The target is mouse cystatin-D.

Target sequence: KQVVLGGVEPADPKDKEVQKVVKFAVRTYNDMDNDLYLSKPIRLMSASQQVVAGKNYYLKIELGRTTCTKTESNLVDCPFNEQPDQQKRVICNFQINVAPWLNKMSMTNFNCYNF

Starting nanobody, numbered sequentially along the chain: EVQLVESGGGVVQPGGSLRLSCAASGFTISDYHMHWVRQAPGKGPEWVSSIMGQRGVTLYADSVKGRFTISRDNSKNTLYLQMNSLRPEDTALYYCARTDRENVNQSPGQFEYDYSSQGTLVTVSS

A model of the two together, with the target as the first chain:
């Protein structure tokens, strides 16, 4: 490490960078996940940020399976699947580093579980 | 029958490069999460890198980031690890492993592998 770390502080969910980081986290989750169906956020449970080399974001997001397959190019009208035998929900903790000098976001850690 | 067969290990000088291959049979590698894991003598397994999902999201351990590149060739059903700028501390048995495509309860370093190869020895020494 070559930077002085700041403390972890709340991140404002309405901040444009936080919104971009949430979108990145969700897209990366769908790219990693091998389910046939896309998942979308049910809610952002918490968001925190920390000055590092760039900025780290720590997001806790509840995601739910939609009725849309991953072969679709547009996610705008994908309702959650509400059938009990096809419902799937996960909670994920994401760690995302933003390196503005590289114009780059990276998922550096994650932990997801069903409940 | 699921099989993972690796190759490409050997002895190389510090600063050198090696490319490991892992040929998969009995399943399509793009349907699963694929990983490289290494085990140095007298130590436990250390996760090295993963390529995840259909779109191939890549992840790397901090110790190899910038030096190693994971990739796959879906037409050959083969996983690769390009290892550059090798150091003596990279000496280990390297094996490839698979995570069940339906298992989302995972994090780097704590993946639950359902199949793994036997491993190929990489020795970095002068």
């Amino acid at each position: 490490k070559q930077v002085v770390l700041g403390g972890v502080e709340p991140a404002d969910p309405k901040d444009k960078e936080v919104q971009k980081v949430v979108k990145f986290a969700v897209r990366t989750y769908n790219d990693m996940d091998n389910d046939l169906y896309l998942s979308k956020p049910i809610r952002l449970m918490s968001a925190s940020q920390q000055v590092v080399a760039g900025k780290n974001y720590y997001l806790k997001i509840e995601l739910g399976r939609t009725t849309c397959t991953k072969t679709e190019s547009n996610l705008v009208d994908c309702p959650f699947n509400e059938q009990p035998d096809q419902q799937k929900r996960v909670i994920c903790n994401f760690q995302i580093n933003v390196a503005p000098w590289l114009n780059k976001m990276s998922m550096t850690n994650f932990n997801c579980y069903n409940f | 029958e699921v099989q993972l067969v690796e190759s490409g290990g050997g002895v190389v000088q510090p600063g050198g490069s090696l490319r490991l291959s892992c040929a998969a049979s009995g399943f399509t590698i793009s349907d699963y999460h694929m990983h490289w894991v290494r085990q140095a003598p007298g130590k436990g397994p250390e996760w090295v890198s993963s390529i995840m999902g259909q779109r191939g999201v890549t992840l790397y351990a901090d110790s190899v980031k910038g030096r190693f590149t994971i990739s796959r060739d879906n037409s050959k059903n083969t996983l690769y690890l390009q290892m550059n700028s090798l150091r003596p501390e990279d000496t280990a048995l390297y094996y490839c492993a698979r995570t069940d495509r339906e298992n989302v309860n995972q994090s780097p370093g704590q993946f639950e592998y359902d199949y793994s190869s036997q491993g190929t020895l990489v020795t970095v020494s002068s």

All structures and binding effects described here are computed, and only experiments could confirm them.

## Mutant 1: D31G

D31G removes an acidic side chain from the starting nanobody, which has no reliably modelled position on the target and so no assignable contacts. The mutant ranks lower. Its placement is also uncertain, leaving the loss unexplained, and the start remains the parent sequence.

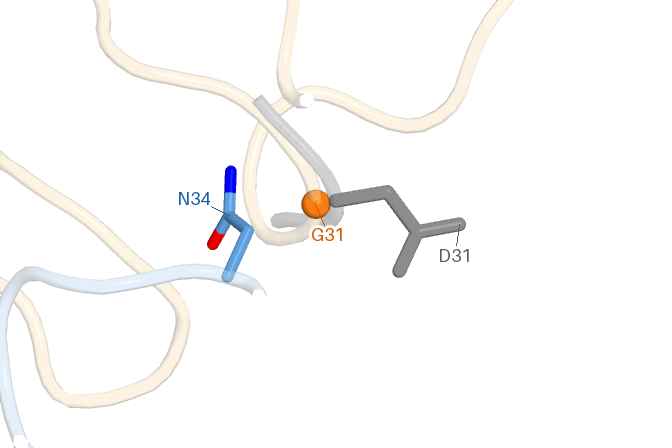
Binder change D31G is shown with target N34, with the old side chain in gray, the new residue in orange and the target in blue. These views use one predicted model apiece and draw its polar contacts as dashes; the description keeps to bonds found in a majority of the models.

## Mutant 2: D31G/V104L

D31G/V104L pairs the same glycine with a longer aliphatic side chain at binder position 104. Neither original residue has known partners. Predicted binding is weaker, no dependable pose emerges to explain why, and the pair is dropped.

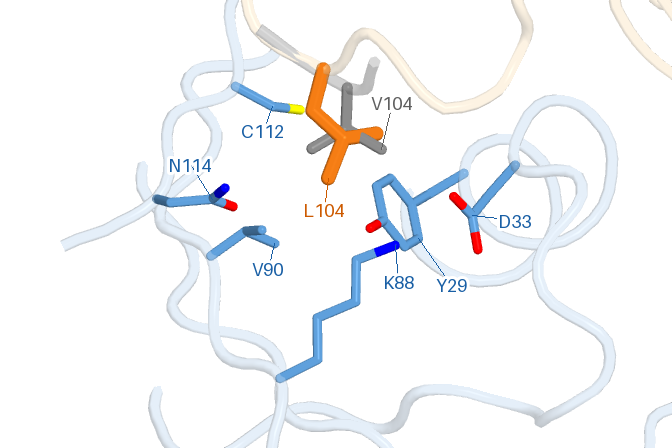
V104L is shown with target Y29, D33, K88, V90, C112 and N114.

## Mutant 3: Y32Q

Y32Q exchanges a binder aromatic ring, whose contacts are undefined, for a flexible amide. This mutant ranks worse and is set aside. The complex is still too uncertain to suggest a cause.

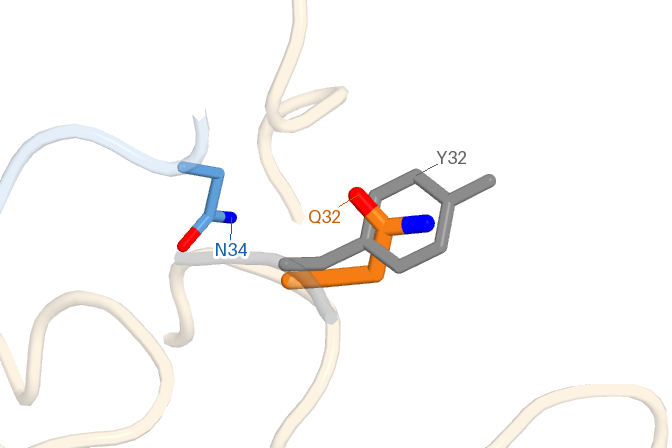
Y32Q is shown with target N34.

## Mutant 4: V57Y/V104L

V57Y/V104L enlarges two binder valines, neither with an established contact. Predicted binding is essentially unchanged. The added bulk yields no settled pose, and the parent sequence stays.

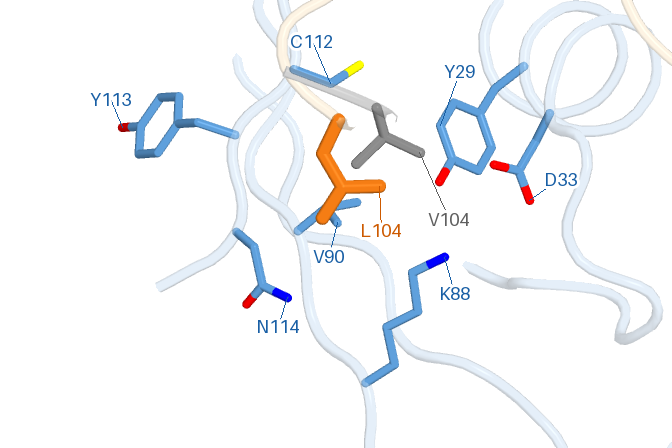
V104L is shown with target Y29, D33, K88, V90 and C112 to N114.

## Mutant 5: S30T/V104L

S30T/V104L adds one carbon to each of two binder side chains whose partners are unresolved. The mutant ranks far higher and becomes the parent sequence.

A credible pose now appears. Binder L104 lies against target Y29, M32, D33 and F110, and forms a main-chain hydrogen bond with target C112, while T30 makes no persistent contact. Leucine plausibly reaches further than valine across this largely nonpolar patch. Yet V104L brings no gain in its two earlier pairings, so the credit belongs to the combination. The branched threonine may help indirectly by shaping its loop.

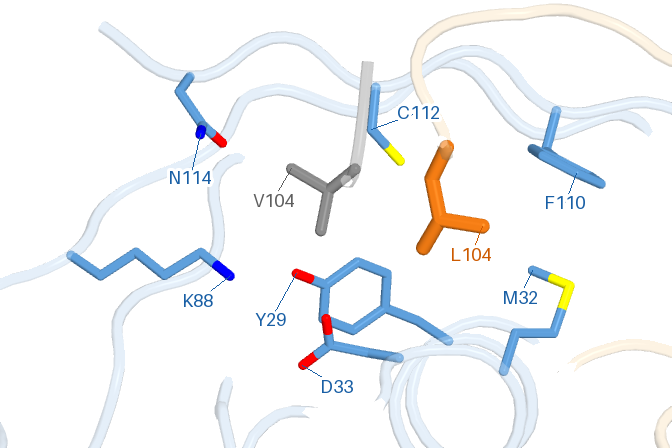
V104L is shown with target Y29, M32, D33, K88, F110, C112 and N114.

## Mutant 6: E102S

E102S removes the charge from a binder residue that has no lasting contact with the target. The ranking hardly moves, and E102 is retained. Serine is equally unengaged, although binder L104 gains packing against target C112. The charge here probably contributes little to recognition.

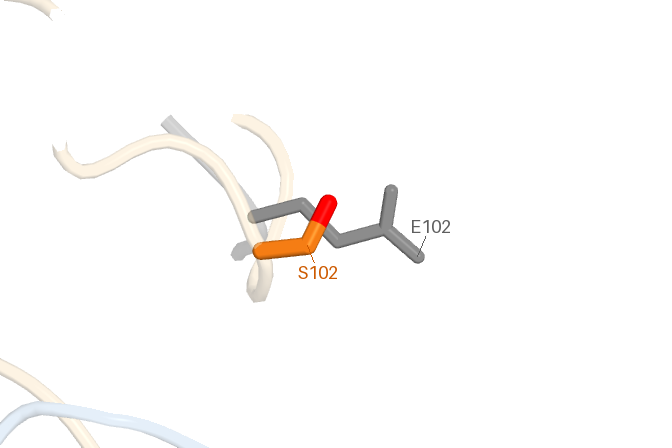
E102S is shown, with no target residue near enough to draw.

## Mutant 7: M52I/R55G

M52I/R55G alters two contacting residues: binder M52 rests on target M32 and F110, and binder R55 on target D31. Predicted binding is much weaker, and the pair is rejected.

The nanobody can no longer be placed reliably. A branched isoleucine may fit poorly where flexible methionine adapts to two hydrophobic partners, but this mutant alone cannot separate the two changes.

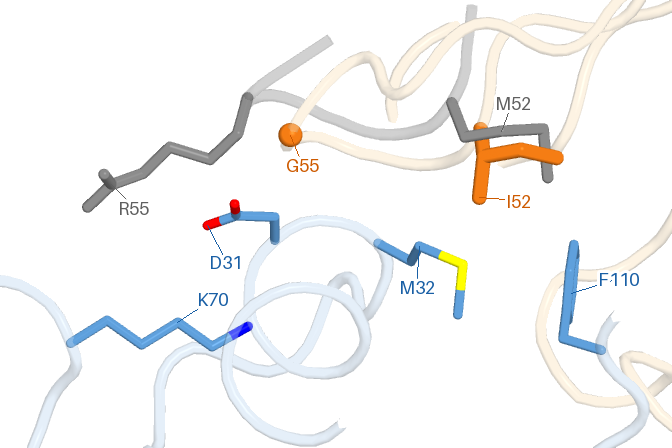
M52I/R55G is shown with target D31, M32, K70 and F110.

## Mutant 8: Q54R/R55G

Q54R/R55G in effect shifts an arginine back by one position. Beforehand, binder Q54 makes a backbone hydrogen bond to target N34, and R55 leans on target D31. The mutant ranks better, and both changes are carried forward.

R54 preserves the bond to N34, while G55 forms a main-chain hydrogen bond with target D31. The binder's own D31 gains a backbone bond to target N34, and L104 adds packing on target C112. Glycine permits backbone angles that other residues resist, which may let the loop meet the target helix more closely, though its effect is not isolated. The result also casts suspicion on M52I in the preceding mutant, unless R54 is compensating for the lost arginine.

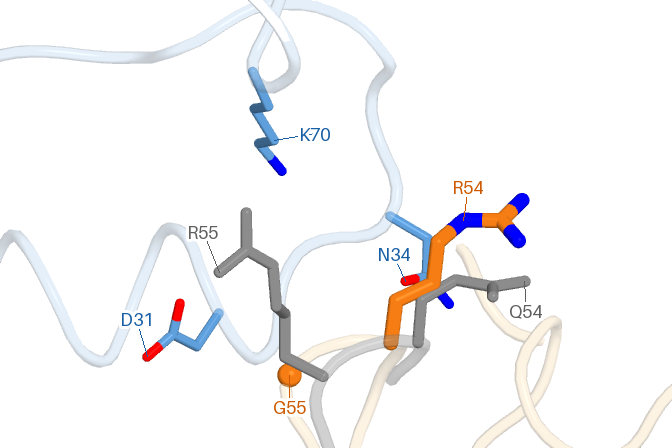
Q54R/R55G is shown with target D31, N34 and K70.

## Mutant 9: H33K

H33K replaces a binder histidine that only grazes target M32 and N34. The change is predicted to improve binding slightly and joins the parent sequence.

K33 brushes the same residues plus target D33, whose negative charge may attract it. Contacts also shift elsewhere. Binder Q106 gains a main-chain hydrogen bond with target C112, S107 meets target N111, and L104 exchanges target Y29 and M32 for N114. Binder R54 loses its bond to N34. This mixture of gains and losses may explain why the benefit is small.

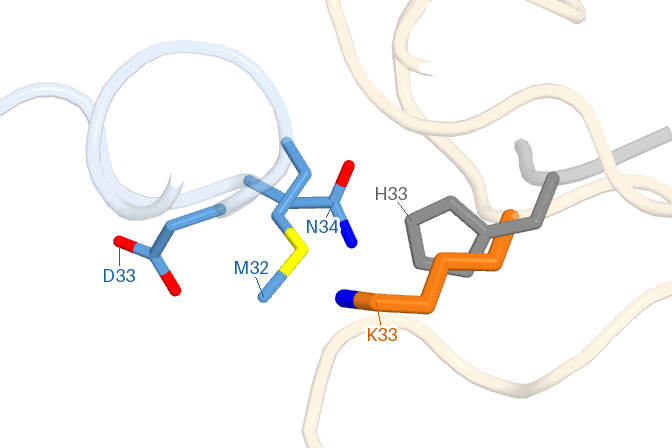
H33K is shown with target M32, D33 and N34.

## Mutant 10: L59Q/F111L

L59Q/F111L makes one binder side chain polar and another nonaromatic. Both originally sit against target F110, and L59 also touches target T108. The mutant ranks far lower and is discarded.

No trustworthy pose remains. The likely cause is poorer hydrophobic cover for the F110 ring, although the share due to each change is unknown.

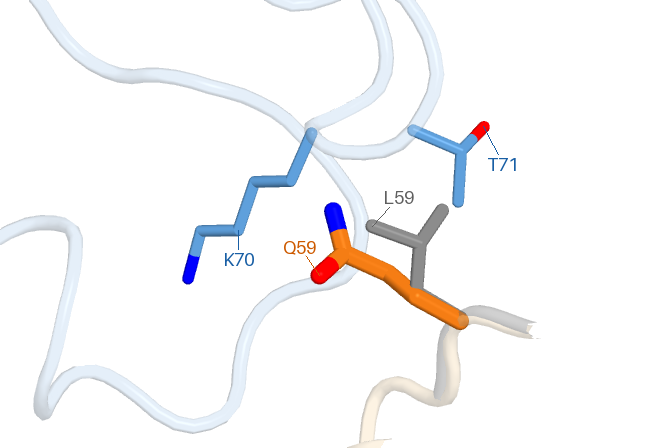
L59Q is shown with target K70 and T71, with the parent binder superposed on the mutant's pose.

## Mutant 11: K33H/Q106V

K33H/Q106V restores histidine where binder K33 skims target M32, D33 and N34, and replaces the glutamine whose backbone bonds to target C112. Predicted binding is about the same, so the parent sequence stands.

V106 lacks that bond and only lightly meets target F110 and N111, while H33 no longer reaches D33. Packing is lost between binder M52, L59 and L104 and target F110, T108 and N114, respectively. In return, binder R54 and R101 gain backbone bonds to target N34, and L104 regains target Y29. These exchanges appear to cancel.

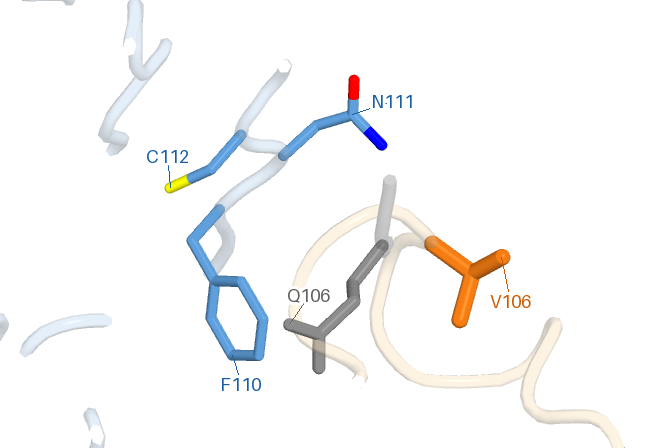
Q106V is shown with target F110, N111 and C112.

## Mutant 12: E102S/N105H

E102S/N105H changes the binder's unengaged E102 together with N105, which rests against target Y113. The mutant ranks level with the parent sequence and is not adopted.

S102 stays free, and H105 makes only glancing contact with target C112 and Y113. Binder L59 gains target M107 as L104 loses target N114. Close packing at position 105 therefore seems dispensable.

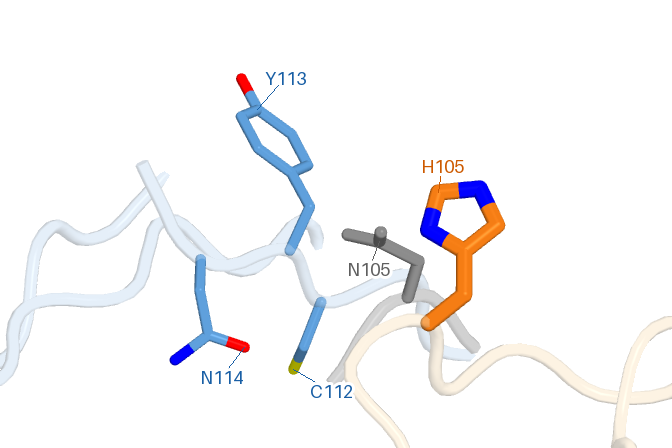
N105H is shown with target C112, Y113 and N114.

## Mutant 13: E112K

E112K reverses the charge of a binder residue with no stable target partner. The effect on predicted binding is negligible, and E112 stays.

Lysine finds no partner either, which probably explains the tolerance. New hydrogen bonds link binder R54, N103 and N105 to target D31, D33 and C112, respectively, showing that extra modelled bonds need not raise a design's rank.

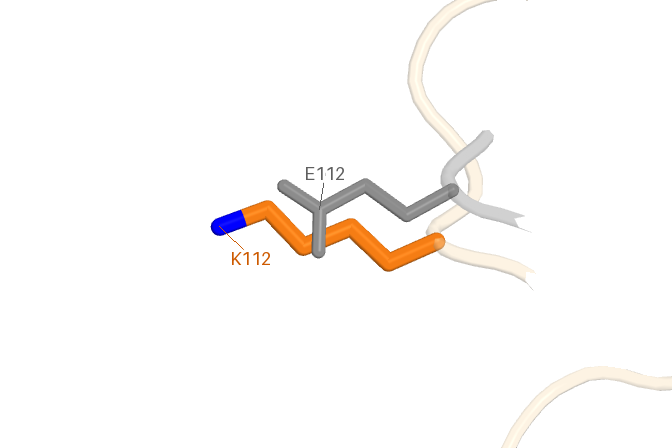
E112K is shown, with no target residue within drawing range.

## Mutant 14: Q106N/F111G

Q106N/F111G shortens binder Q106, whose main chain bonds to target C112, and removes the binder ring that contacts target F110. Together they are predicted to impair binding severely, and neither is kept.

N106 only grazes target F110 and C112, G111 has no lasting contact, and L104 loses target N114. New hydrogen bonds from binder T30 to target N34 and from N105 to target N114 do not compensate. Since mutant 11 tolerates losing the bond at position 106, the missing ring is the likelier cause, though it is not tested alone.

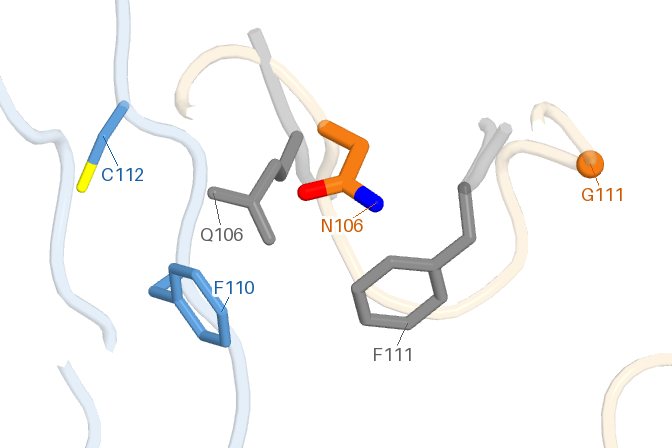
Q106N/F111G is shown with target F110 and C112.

## Mutant 15: D31H

D31H puts an imidazole ring in place of the binder carboxylate at a position in marginal contact with target N34. The mutant ranks far worse, and aspartate is retained.

H31 touches N34 just as lightly, but its neighbours rearrange. Binder M52 loses target F110, V57 loses target T28, and G55 loses its bond with target D31. Binder T30 and K33 gain hydrogen bonds to target N34, and G53 to target M32. Aspartate may thus help hold the loops in a favorable arrangement, a reading consistent with the earlier decline for D31G.

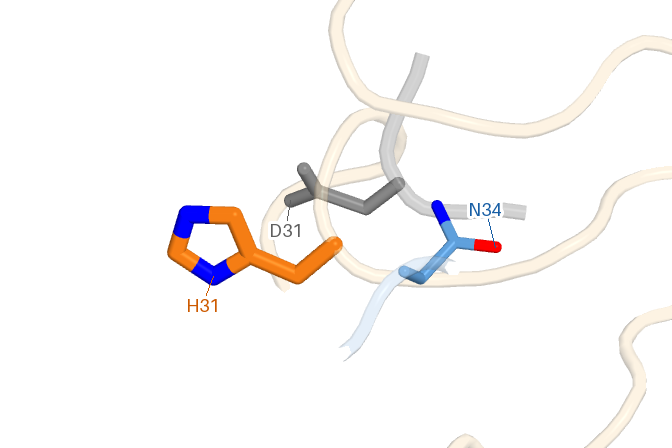
Binder change D31H is shown with target N34.

## The resulting design

The highest-ranking design is mutant 9, which carries S30T/H33K/Q54R/R55G/V104L. It ranks far above the start, and its interface is predicted with moderate confidence.

Final sequence: EVQLVESGGGVVQPGGSLRLSCAASGFTITDYKMHWVRQAPGKGPEWVSSIMGRGGVTLYADSVKGRFTISRDNSKNTLYLQMNSLRPEDTALYYCARTDRENLNQSPGQFEYDYSSQGTLVTVSS

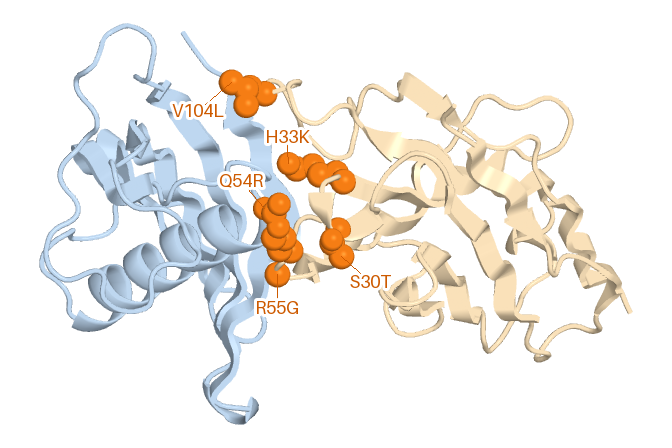
The whole complex is shown with the target in pale blue, the binder in pale orange and the side chains that differ from the start as orange spheres.

The predictions favor a binder that spans the target's helix at T28 to M32 and its strand at T108 to Y113. Target F110 is central, surrounded by binder M52, L59, P108 and F111. The preferred set is a flexible methionine at 52, a nonpolar side chain at 59 and an aromatic ring at 111, although the evidence comes from paired changes. Binder V57 covers the helix, where glycine at 55, alongside arginine at 54, supplies a backbone bond.

Leucine at binder position 104 is favored together with threonine at 30, and lysine at 33 offers a small advantage. Positions 102, 105 and 112 tolerate the replacements tried. The predictions argue against glycine or histidine in place of binder D31, and against combinations that shrink, branch or add polarity to the side chains around target F110.